# Changing an antibody Fv against ribosomal protein mL53

The target is the vertebrate large ribosomal subunit protein mL53.

Target sequence: MAAPKALINLKAVKEIAVQFCPFLRNVRATREFLARVNVERVRKTNYACVLRTDVRHDGSAPCVTVSFNDDEKLVMKSERLLCEEMLSAVQKLCQQKEPPSDTKK

Starting Fv sequence: VH: QVQLQQSGTELMRPGASVKISCKAFGYTFSLYPMNWMKQRPGQGLDWIGYIFAFNNKNTNNRKFKGKATLTVDRSSSTAYMELSSLTSEDSAVYYCARLGDDYGALDYWGQGTLVTVSA VL: DIVLTQSPTYLAVSLGQRATISCRASESLYYKGNNYLHWYQQKPGQPPKLLIYRASTLASGIPARFSGSGSRTDFTLTINPVETDDVATYYCQQALRLPLTFGSGTKLEIK

Folding the sequences together gives this model.
């Protein structure tokens, strides 16, 4: 029906860490983001990328941290973001950091 | 949609162990903590604990430490609870329930599994 | 552990009248703008069913004759008007601290 959503390519990503408190906070967008990056079509772009979760009970706000191979980090305070906003931000950085395919000297 | 189907009634002898199941349908099982509750006849509800299937994180009520063990099988979207060293005090209906999208509410419950331990 | 005390234990109400069920918490359930108190209905032979979450927000598919009010330690479930389908036991549950705890229940019957 609708056009497929753009595929996130994790080649430049070392780790995605998701922390959230589902007992005390609204975590819907954070949970959706986790679901969207954990599908096989995304994971197969880089099986070395670690996907880590931390369920909290302390009332802390949800947070998604994307660590890139170049040691940069994207930190998203996901309670105030839509899942699509988070995916777009990750995709943009992934595209900027993606090595050119088949461009050898 | 969302539905939790529990295994059937268990008739058990003292000292045995029993493992009951809760199969999830209609949502992404690994992303919602699964909770377990005990209800004895004429008594209220006791929270046993939860398990988060994504990373197998679990937390049990101290009251059930050593009694109840929570596990999951992600491939079958099934949560399990094992009760060990059964006594008549363990005779109850046991429920699984999903921690919902918002604020710690238990929004969908299984139908319950009756465990009866003979005297 | 947070103790929830419900009153009355037993309530008989005429059809069409108002039923009021109280839940008192041993400590405040208020945190950052929300009261972490939920209400459930349990009919005989059935699992509990979520009625109200965060003290006053009606769960999906629940009729508007159910309402919740209160804050911090004192909470109320109101059924108005009471119908025959409402014969059940009602439980409050707090979600602020682990372990999650439930009230002892209020059994509603029709006079």
């Amino acid at each position: 029906m609708a056009a497929p959503k753009a595929l996130i390519n994790l080649k430049a990503v070392k780790e995605i860490a998701v922390q959230f408190c589902p007992f005390l906070r609204n975590v819907r967008a954070t949970r959706e983001f986790l679901a969207r990056v954990n599908v096989e079509r995304v994971r197969k772009t880089n099986y070395a990328c670690v996907l880590r979760t931390d369920v909290r009970h302390d009332g802390s706000a949800p947070c998604v941290t994307v660590s890139f191979n170049d040691d940069e980090k994207l930190v998203m305070k996901s309670e105030r973001l839509l899942c699509e906003e988070m995916l777009s931000a990750v995709q943009k950085l992934c595209q900027q950091k993606e090595p050119p395919s088949d461009t050898k000297k | 949609q969302v539905q939790l189907q529990q295994s059937g009634t268990e008739l058990m002898r003292p000292g045995a162990s029993v493992k009951i199941s809760c199969k999830a349908f209609g949502y992404t099982f690994s992303l919602y903590p699964m909770n377990w509750m005990k209800q004895r006849p004429g008594q209220g509800l006791d929270w046993i604990g939860y398990i988060f299937a994504f990373n197998n994180k679990n937390t049990n009520n101290r009251k059930f430490k050593g009694k109840a063990t929570l596990t999951v099988d992600r491939s079958s979207s099934t949560a399990y609870m094992e009760l060990s060293s059964l006594t008549s005090e363990d005779s109850a209906v046991y429920y699984c329930a999903r921690l919902g999208d918002d604020y710690g509410a238990l929004d969908y419950w299984g139908q319950g599994t009756l465990v009866t331990v003979s005297a | 552990d947070i103790v929830l005390t419900q009153s009355p234990t037993y309530l008989a109400v005429s059809l069409g009248q108002r039923a009021t069920i109280s839940c008192r918490a041993s400590e405040s359930l208020y945190y950052k703008g929300n009261n972490y108190l939920h209400w459930y209905q349990q009919k005989p032979g059935q699992p509990p069913k979520l009625l109200i979450y965060r003290a006053s927000t009606l769960a999906s598919g629940i009729p508007a004759r159910f309402s919740g009010s209160g804050s911090r330690t004192d909470f109320t479930l109101t059924i108005n008007p009471v119908e025959t389908d409402d014969v059940a036991t009602y439980y409050c549950q707090q979600a602020l601290r682990l372990p999650l705890t439930f009230g002892s229940g209020t059994k509603l019957e029709i006079k």

All structures and binding outcomes described here are computed predictions, and none comes from an experiment.

## 1. H:Phe52 to serine and L:Tyr31 to phenylalanine

With serine in place of H:Phe52 and phenylalanine in place of L:Tyr31, the first mutant scores far below the starting design, which remains the current lead. (H: and L: mark the binder's heavy and light chains, target residues have no prefix, and numbering is sequential along each chain.)

H:Phe52, in CDR-H2, rests against the target's strand residues Phe20 and Val55, while L:Tyr31, in CDR-L1, only grazes Asp58 and Gly59. The mutant cannot be placed reliably on the target. Small, polar serine is probably a poor cover for that hydrophobic patch, although the effects of the two changes cannot be separated.

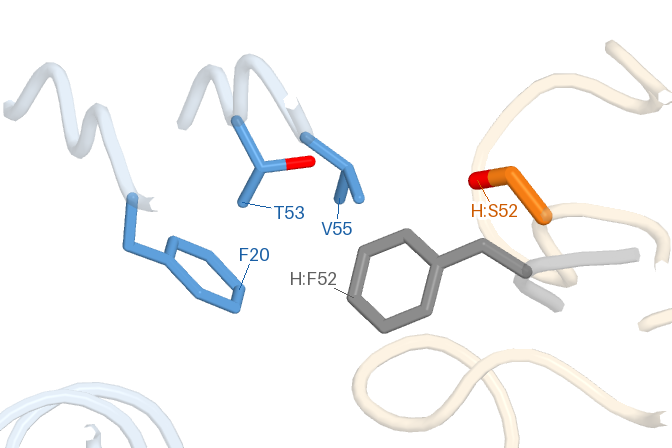
Serine (orange) in place of H:Phe52 (gray), with target residues Phe20, Thr53 and Val55 in blue. Here and below, any dashes link polar atoms that lie close in one sampled model; some don't hold up in repeat predictions, and the text doesn't count them.

## 2. H:Leu99 to tryptophan

Tryptophan in place of H:Leu99 makes predicted affinity fall steeply. The CDR-H3 leucine lies against Pro22 and Phe23 in a target loop, and the mutant yields no dependable binding arrangement. Both side chains are hydrophobic, so the likely problem is a lack of room for the indole.

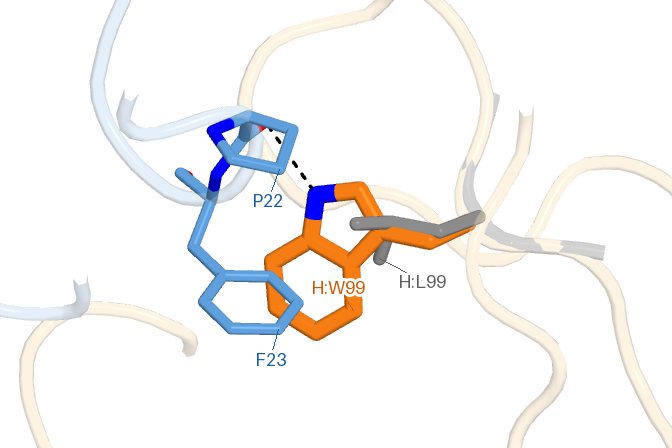
Tryptophan in place of H:Leu99, beside target Pro22 and Phe23.

## 3. H:Phe52 to tyrosine and L:Leu96 to tryptophan

Tyrosine in place of H:Phe52, together with tryptophan in place of L:Leu96, is predicted to destabilize the complex. In the current lead, H:Phe52 covers Phe20 and Val55, and L:Leu96 of CDR-L3 just brushes Leu24. The mutant's position is too uncertain to assign new contacts. Burying a hydroxyl without a partner could be costly, as could fitting in a tryptophan, and either change may be responsible.

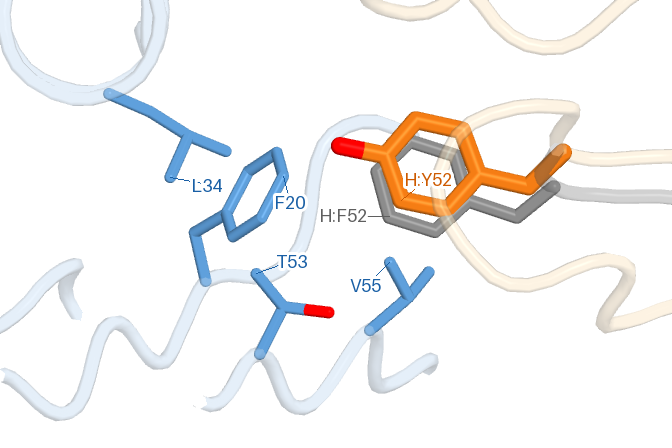
Tyrosine in place of H:Phe52, with target Phe20, Leu34, Thr53 and Val55.

## 4. H:Leu31 to arginine and H:Thr59 to alanine

This mutant has arginine in place of H:Leu31 and alanine in place of H:Thr59, and it scores far below the current lead. H:Leu31, in CDR-H1, nestles against Arg31, Leu34 and Ala35 on a target helix, and its backbone hydrogen-bonds to Arg31. H:Thr59, in CDR-H2, hardly reaches His57. No trustworthy complex emerges for the mutant. Repulsion between the new arginine and target Arg31 is plausible, but the alanine may also contribute.

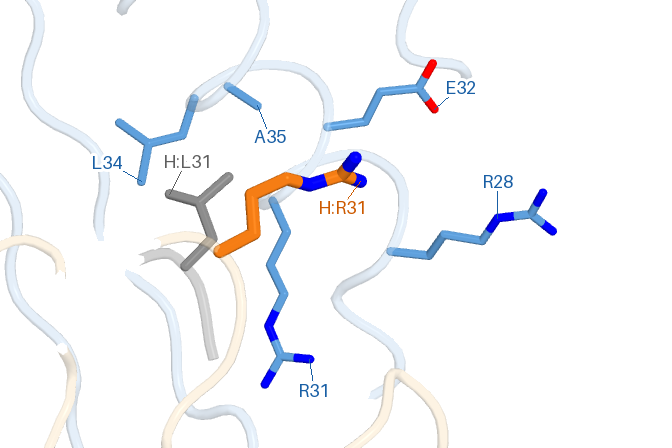
Arginine in place of H:Leu31, with target Arg28, Arg31, Glu32, Leu34 and Ala35.

## 5. H:Tyr50 to phenylalanine and L:Tyr31 to arginine

Predicted affinity holds about steady with phenylalanine in place of H:Tyr50 and arginine in place of L:Tyr31, and neither change is kept. Without its hydroxyl, the CDR-H2 ring still meets Phe23 and Val55 but loses its hydrogen bond and packing with His57. L:Arg31 lies against Gly59 and hydrogen-bonds to its backbone, while bringing positive charge near Arg25. These gains and losses may cancel, or each may be small.

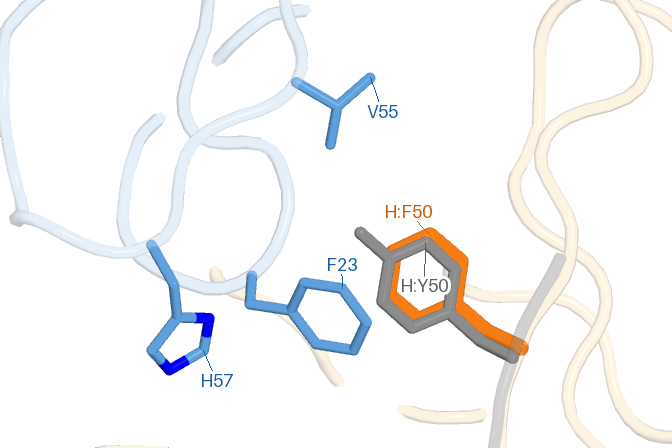
Phenylalanine in place of H:Tyr50, with target Phe23, Val55 and His57.

## 6. L:Leu98 to phenylalanine

Phenylalanine in place of L:Leu98 is predicted to stabilize the complex, and this mutant becomes the current lead. The CDR-L3 position touches Phe23 and His57 both before and after, but a broad, flat ring probably fits these aromatic partners better than a branched chain does. Elsewhere, H:Asn35 comes into contact with Phe23 and the L:Leu96 backbone gains a hydrogen bond to His57, while H:Asp102 loses its hydrogen bond to Asn26.

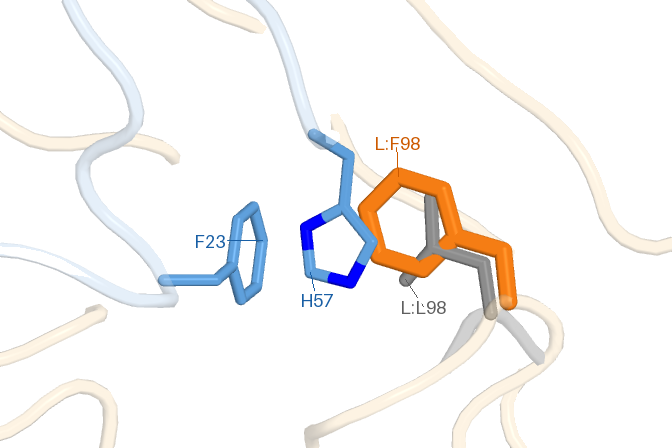
Phenylalanine in place of L:Leu98, beside target Phe23 and His57.

## 7. H:Tyr32 to phenylalanine and H:Leu99 to valine

With phenylalanine in place of H:Tyr32 and valine in place of H:Leu99, predicted affinity rises. Both changes join L:Phe98 in the current lead.

The CDR-H1 ring stays against Arg31, and the shorter valine keeps Phe23 but gives up Pro22. H:Pro33 now reaches Phe23, and a backbone hydrogen bond between H:Gly104 and Phe23, also seen in the starting design, returns. A salt bridge from H:Asp102 to Arg28 is lost. A smaller residue at H:99 may let the target loop settle closer, which would fit the tryptophan result, but neither change is tested alone.

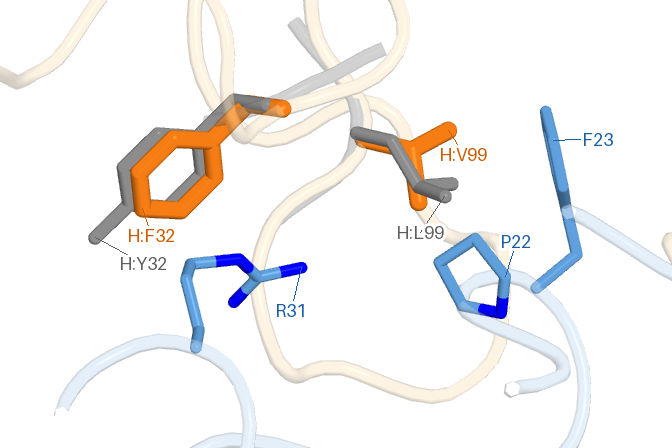
Valine in place of H:Leu99 and phenylalanine in place of H:Tyr32, with target Pro22, Phe23 and Arg31.

## 8. H:Tyr50 to methionine

Methionine in place of H:Tyr50 scores far below the current lead. Like the tyrosine, it contacts Phe23, but H:Pro33 parts from Pro22 and Phe23. New CDR-H3 contacts with Pro22, Asn26 and Arg31 do not compensate. Since phenylalanine is tolerated here in mutant 5, a rigid ring may support the surface around Phe23 in a way that flexible methionine cannot.

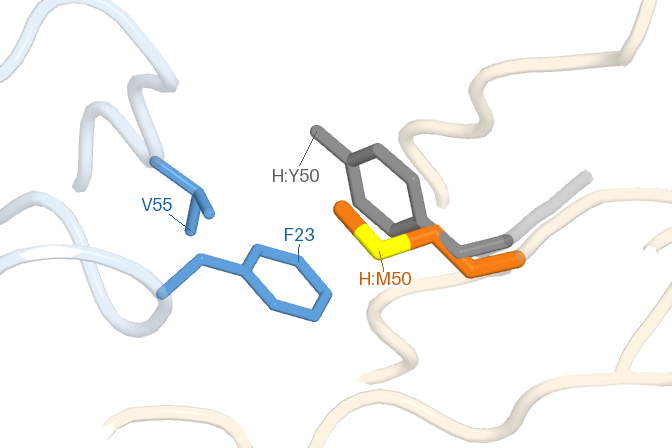
Methionine in place of H:Tyr50, with target Phe23 and Val55.

## 9. H:Lys57 to proline

Predicted affinity falls with proline in place of H:Lys57. This CDR-H2 lysine only skims Val55 in the current lead, and proline makes no lasting target contact. So small a loss does not explain the result well. Proline restricts the backbone and lacks an amide hydrogen, so it may disturb the shape of CDR-H2.

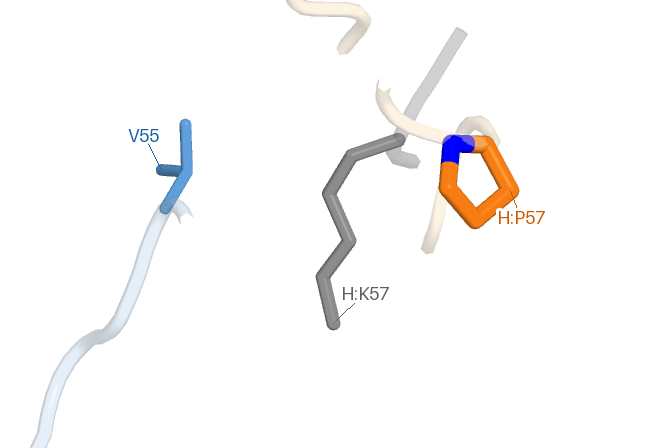
Proline in place of H:Lys57, near target Val55.

## 10. L:Tyr36 to tryptophan and L:Phe98 to threonine

Combining tryptophan in place of L:Tyr36 with threonine in place of L:Phe98 is predicted to destabilize the complex severely. L:Tyr36, in CDR-L1, leans on Leu24 and hydrogen-bonds to its backbone. Tryptophan touches Phe23 and Leu24 but lacks that bond, while threonine no longer holds Phe23 or His57.

The heavy chain's contacts shift too. CDR-H3 finds new polar contacts with Phe23 and Arg25, but H:Asp101 loses its salt bridge to Arg31, H:Tyr103 leaves Arg25, and H:Asn55 loses its hydrogen bond to the Thr53 backbone. Either change could drive this rearrangement.

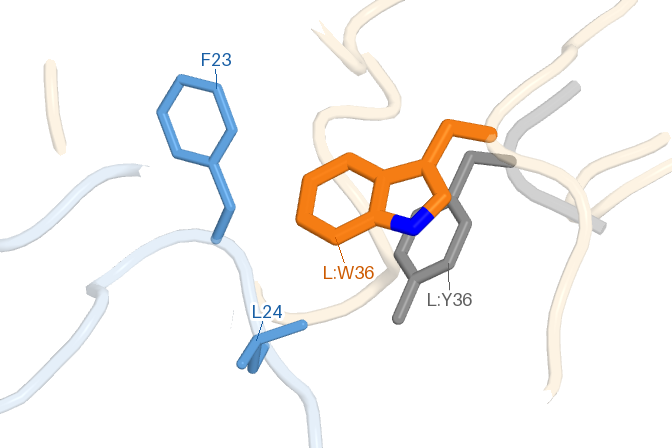
Tryptophan in place of L:Tyr36, with target Phe23 and Leu24.

## 11. H:Leu31 to lysine

With lysine in place of H:Leu31, predicted affinity falls sharply. The leucine's fit against Arg31, Leu34 and Ala35 gives way to a complex with no well-defined arrangement. This time the change stands alone. Read alongside mutant 4, it suggests that a positive side chain is ill suited to a partly hydrophobic helix face that already carries an arginine.

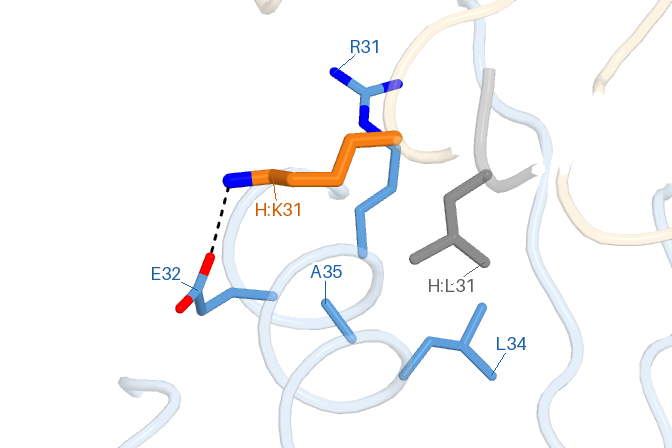
Lysine in place of H:Leu31, with target Arg31, Glu32, Leu34 and Ala35.

## 12. L:Lys32 to tyrosine and L:Tyr36 to isoleucine

A mutant carrying tyrosine in place of L:Lys32 and isoleucine in place of L:Tyr36 scores below the current lead. The first of these CDR-L1 changes removes a positive charge near Arg25 and leaves only a glancing contact there. The isoleucine scarcely reaches Phe23 and Leu24, and its side chain cannot hydrogen-bond to the Leu24 backbone. That loss may outweigh both the relief of repulsion and new CDR-H3 backbone hydrogen bonds to Arg25, Val27 and Arg31.

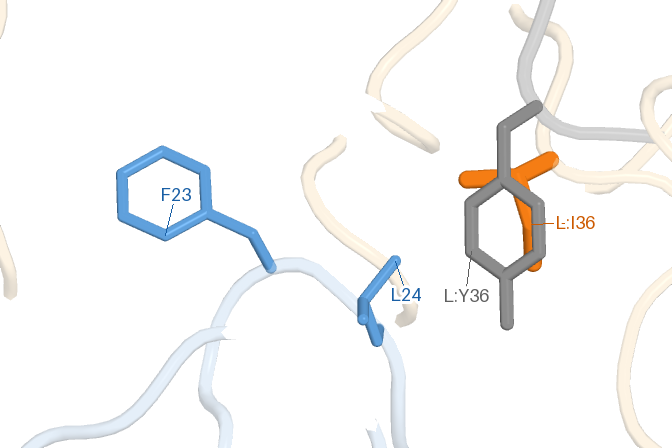
Isoleucine in place of L:Tyr36, with target Phe23 and Leu24.

## 13. H:Gly104 to phenylalanine

Phenylalanine in place of H:Gly104 is predicted to destabilize the complex greatly. The glycine brings CDR-H3 close enough to hydrogen-bond with Phe23, backbone to backbone, whereas the mutant has no convincing placement. A bulky ring probably blocks this approach or disfavors a loop shape that glycine allows.

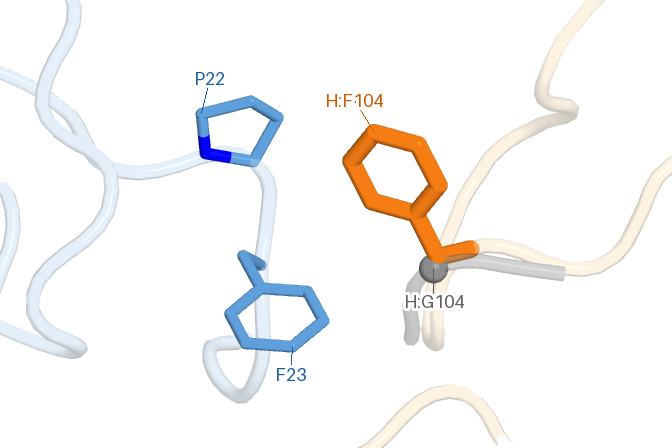
Phenylalanine in place of H:Gly104, beside target Pro22 and Phe23.

## 14. H:Phe54 to aspartate

Putting aspartate in place of H:Phe54 makes predicted affinity fall. The CDR-H2 ring spans Leu34 and Asn38 on the helix and Leu51 and Thr53 on a strand. Aspartate offers only a hydrogen bond to Thr53, and the L:Ala95 backbone loses its hydrogen bond to His57. The new polar contact seems too little to repay the loss of broad hydrophobic burial.

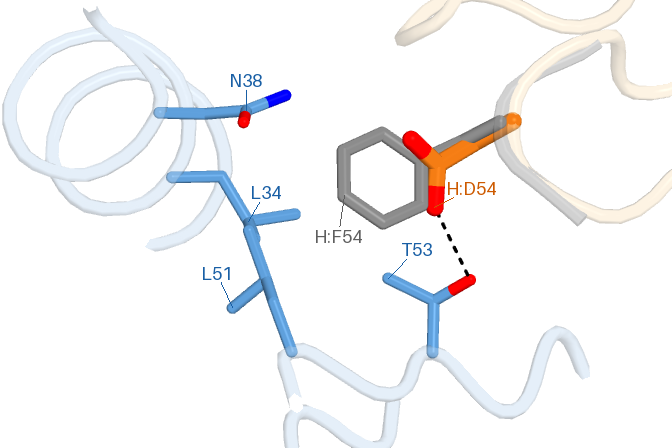
Aspartate in place of H:Phe54, with target Leu34, Asn38, Leu51 and Thr53.

## 15. H:Asp101 to asparagine

Asparagine in place of H:Asp101 scores below the current lead. The CDR-H3 aspartate forms salt bridges with Arg28 and Arg31. Asparagine still lies against Arg28 and hydrogen-bonds to Arg31, but cannot form ion pairs. Because the side chains have nearly the same shape, the comparison points to the negative charge as the useful feature.

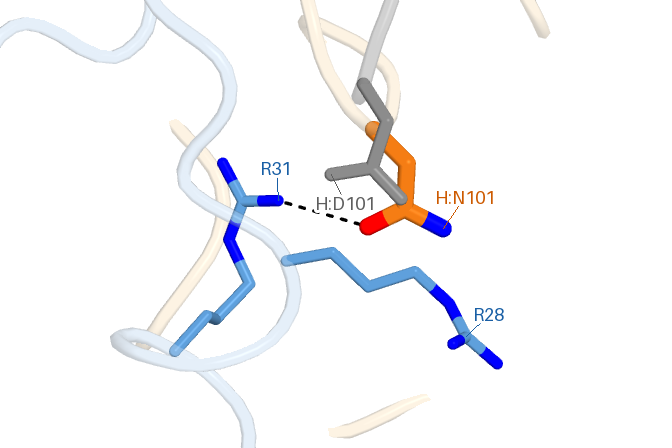
Asparagine in place of H:Asp101, with target Arg28 and Arg31.

## 16. L:Lys32 to tyrosine

On its own, tyrosine in place of L:Lys32 leaves predicted affinity about the same, and the change is not kept. The ring settles against Arg25 and the like-charge pairing disappears, so that repulsion probably costs little. This also implicates isoleucine in place of L:Tyr36 as the harmful change in mutant 12.

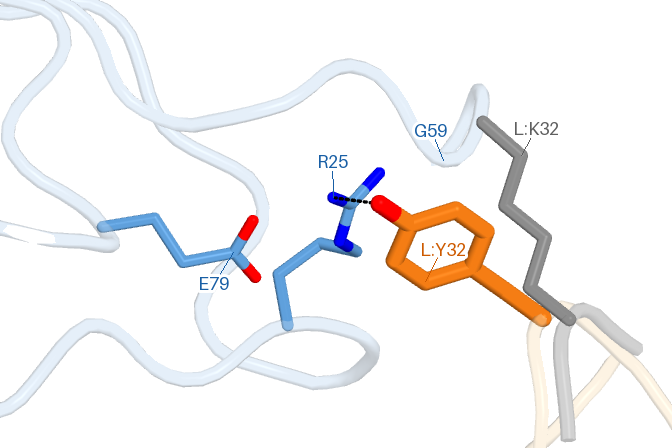
Tyrosine in place of L:Lys32, with target Arg25, Gly59 and Glu79.

## 17. H:Tyr103 to valine

Valine in place of H:Tyr103 scores roughly level with the current lead, which keeps its tyrosine. The CDR-H3 ring covers Leu24 and Arg25, whereas valine has no consistent partner, and the hydrogen bond between H:Gly104 and Phe23 also goes. The contacts do not explain why this costs so little. The result does suggest that mutant 13 suffers more from bulk or loop shape than from losing that bond.

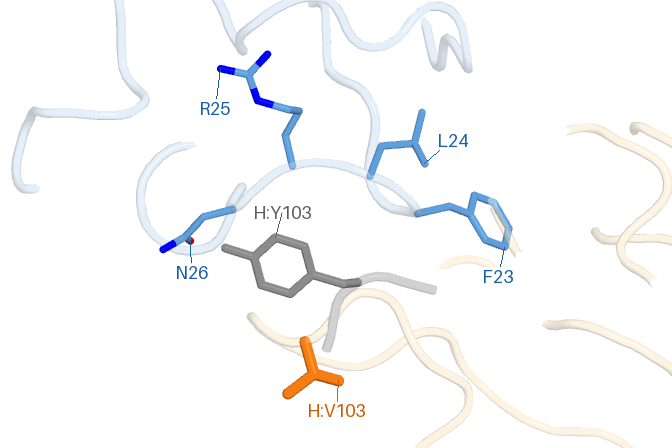
Valine in place of H:Tyr103, with target Phe23, Leu24, Arg25 and Asn26.

## 18. L:Lys32 to arginine and L:Ala95 to serine

With arginine in place of L:Lys32 and serine in place of L:Ala95, the mutant scores above the current lead and replaces it. The arginine keeps a positive charge near Arg25 but now also packs against it, perhaps because flat guanidinium groups can stack despite their charge. In CDR-L3, serine retains the alanine's backbone hydrogen bond to His57. H:Tyr103 gains contact with Asn26, and L:Tyr31 hydrogen-bonds to the Gly59 backbone. The predicted gain cannot be assigned to either change alone.

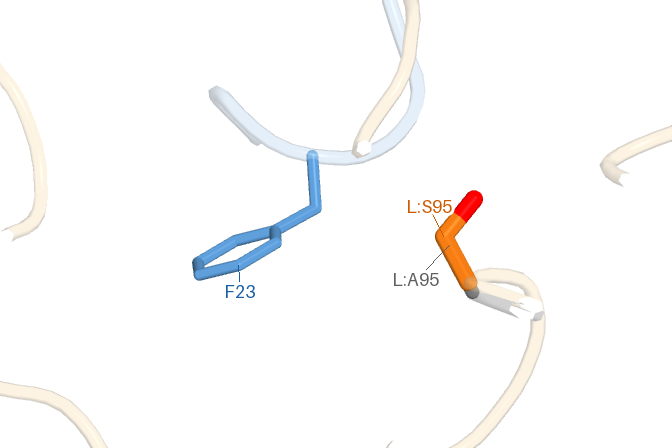
Serine in place of L:Ala95, with target Phe23.

## The final design and what the predictions favor

The best design overall is mutant 18: VH: QVQLQQSGTELMRPGASVKISCKAFGYTFSLFPMNWMKQRPGQGLDWIGYIFAFNNKNTNNRKFKGKATLTVDRSSSTAYMELSSLTSEDSAVYYCARVGDDYGALDYWGQGTLVTVSA VL: DIVLTQSPTYLAVSLGQRATISCRASESLYYRGNNYLHWYQQKPGQPPKLLIYRASTLASGIPARFSGSGSRTDFTLTINPVETDDVATYYCQQSLRFPLTFGSGTKLEIK

It carries H:Phe32, H:Val99, L:Arg32, L:Ser95 and L:Phe98, and its predicted affinity is far above that of the starting design, with a confidently modelled interface.

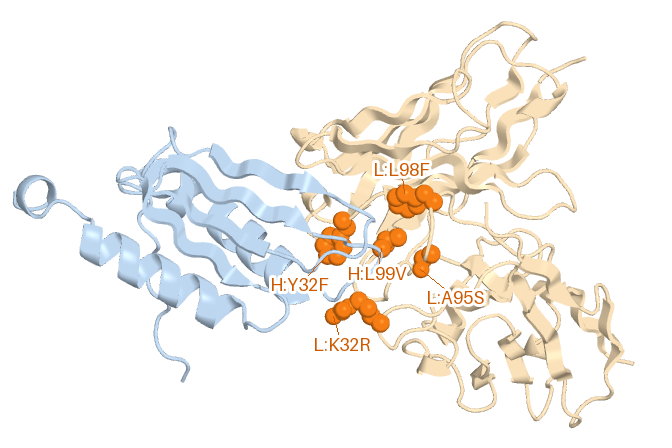
The final complex, with the target in pale blue, the binder in pale orange and the side chains that differ from the start as orange spheres.

The predictions favor a close-fitting, largely hydrophobic surround for target Phe23, with aromatic rings at H:50 and L:98, a compact aliphatic residue at H:99 and glycine at H:104. Beside it, they favor tyrosine at L:36, which both packs against Leu24 and hydrogen-bonds to its backbone.

On the target's helix and strands, the preferred residues are leucine at H:31, phenylalanine at H:54 and probably H:52, and a negative charge at H:101 to pair with Arg28 and Arg31. Around Arg25 the predictions are more permissive, accepting different side chains at L:32 and H:103. H:Phe32 with H:Val99, and L:Arg32 with L:Ser95, are supported only as pairs.

The predictions argue against positive charge at H:31, large rings at H:99 or H:104, methionine at H:50, aspartate at H:54, proline at H:57 and a neutral amide at H:101. They also appear to disfavor side chains at L:36 that give up the hydrogen bond to Leu24.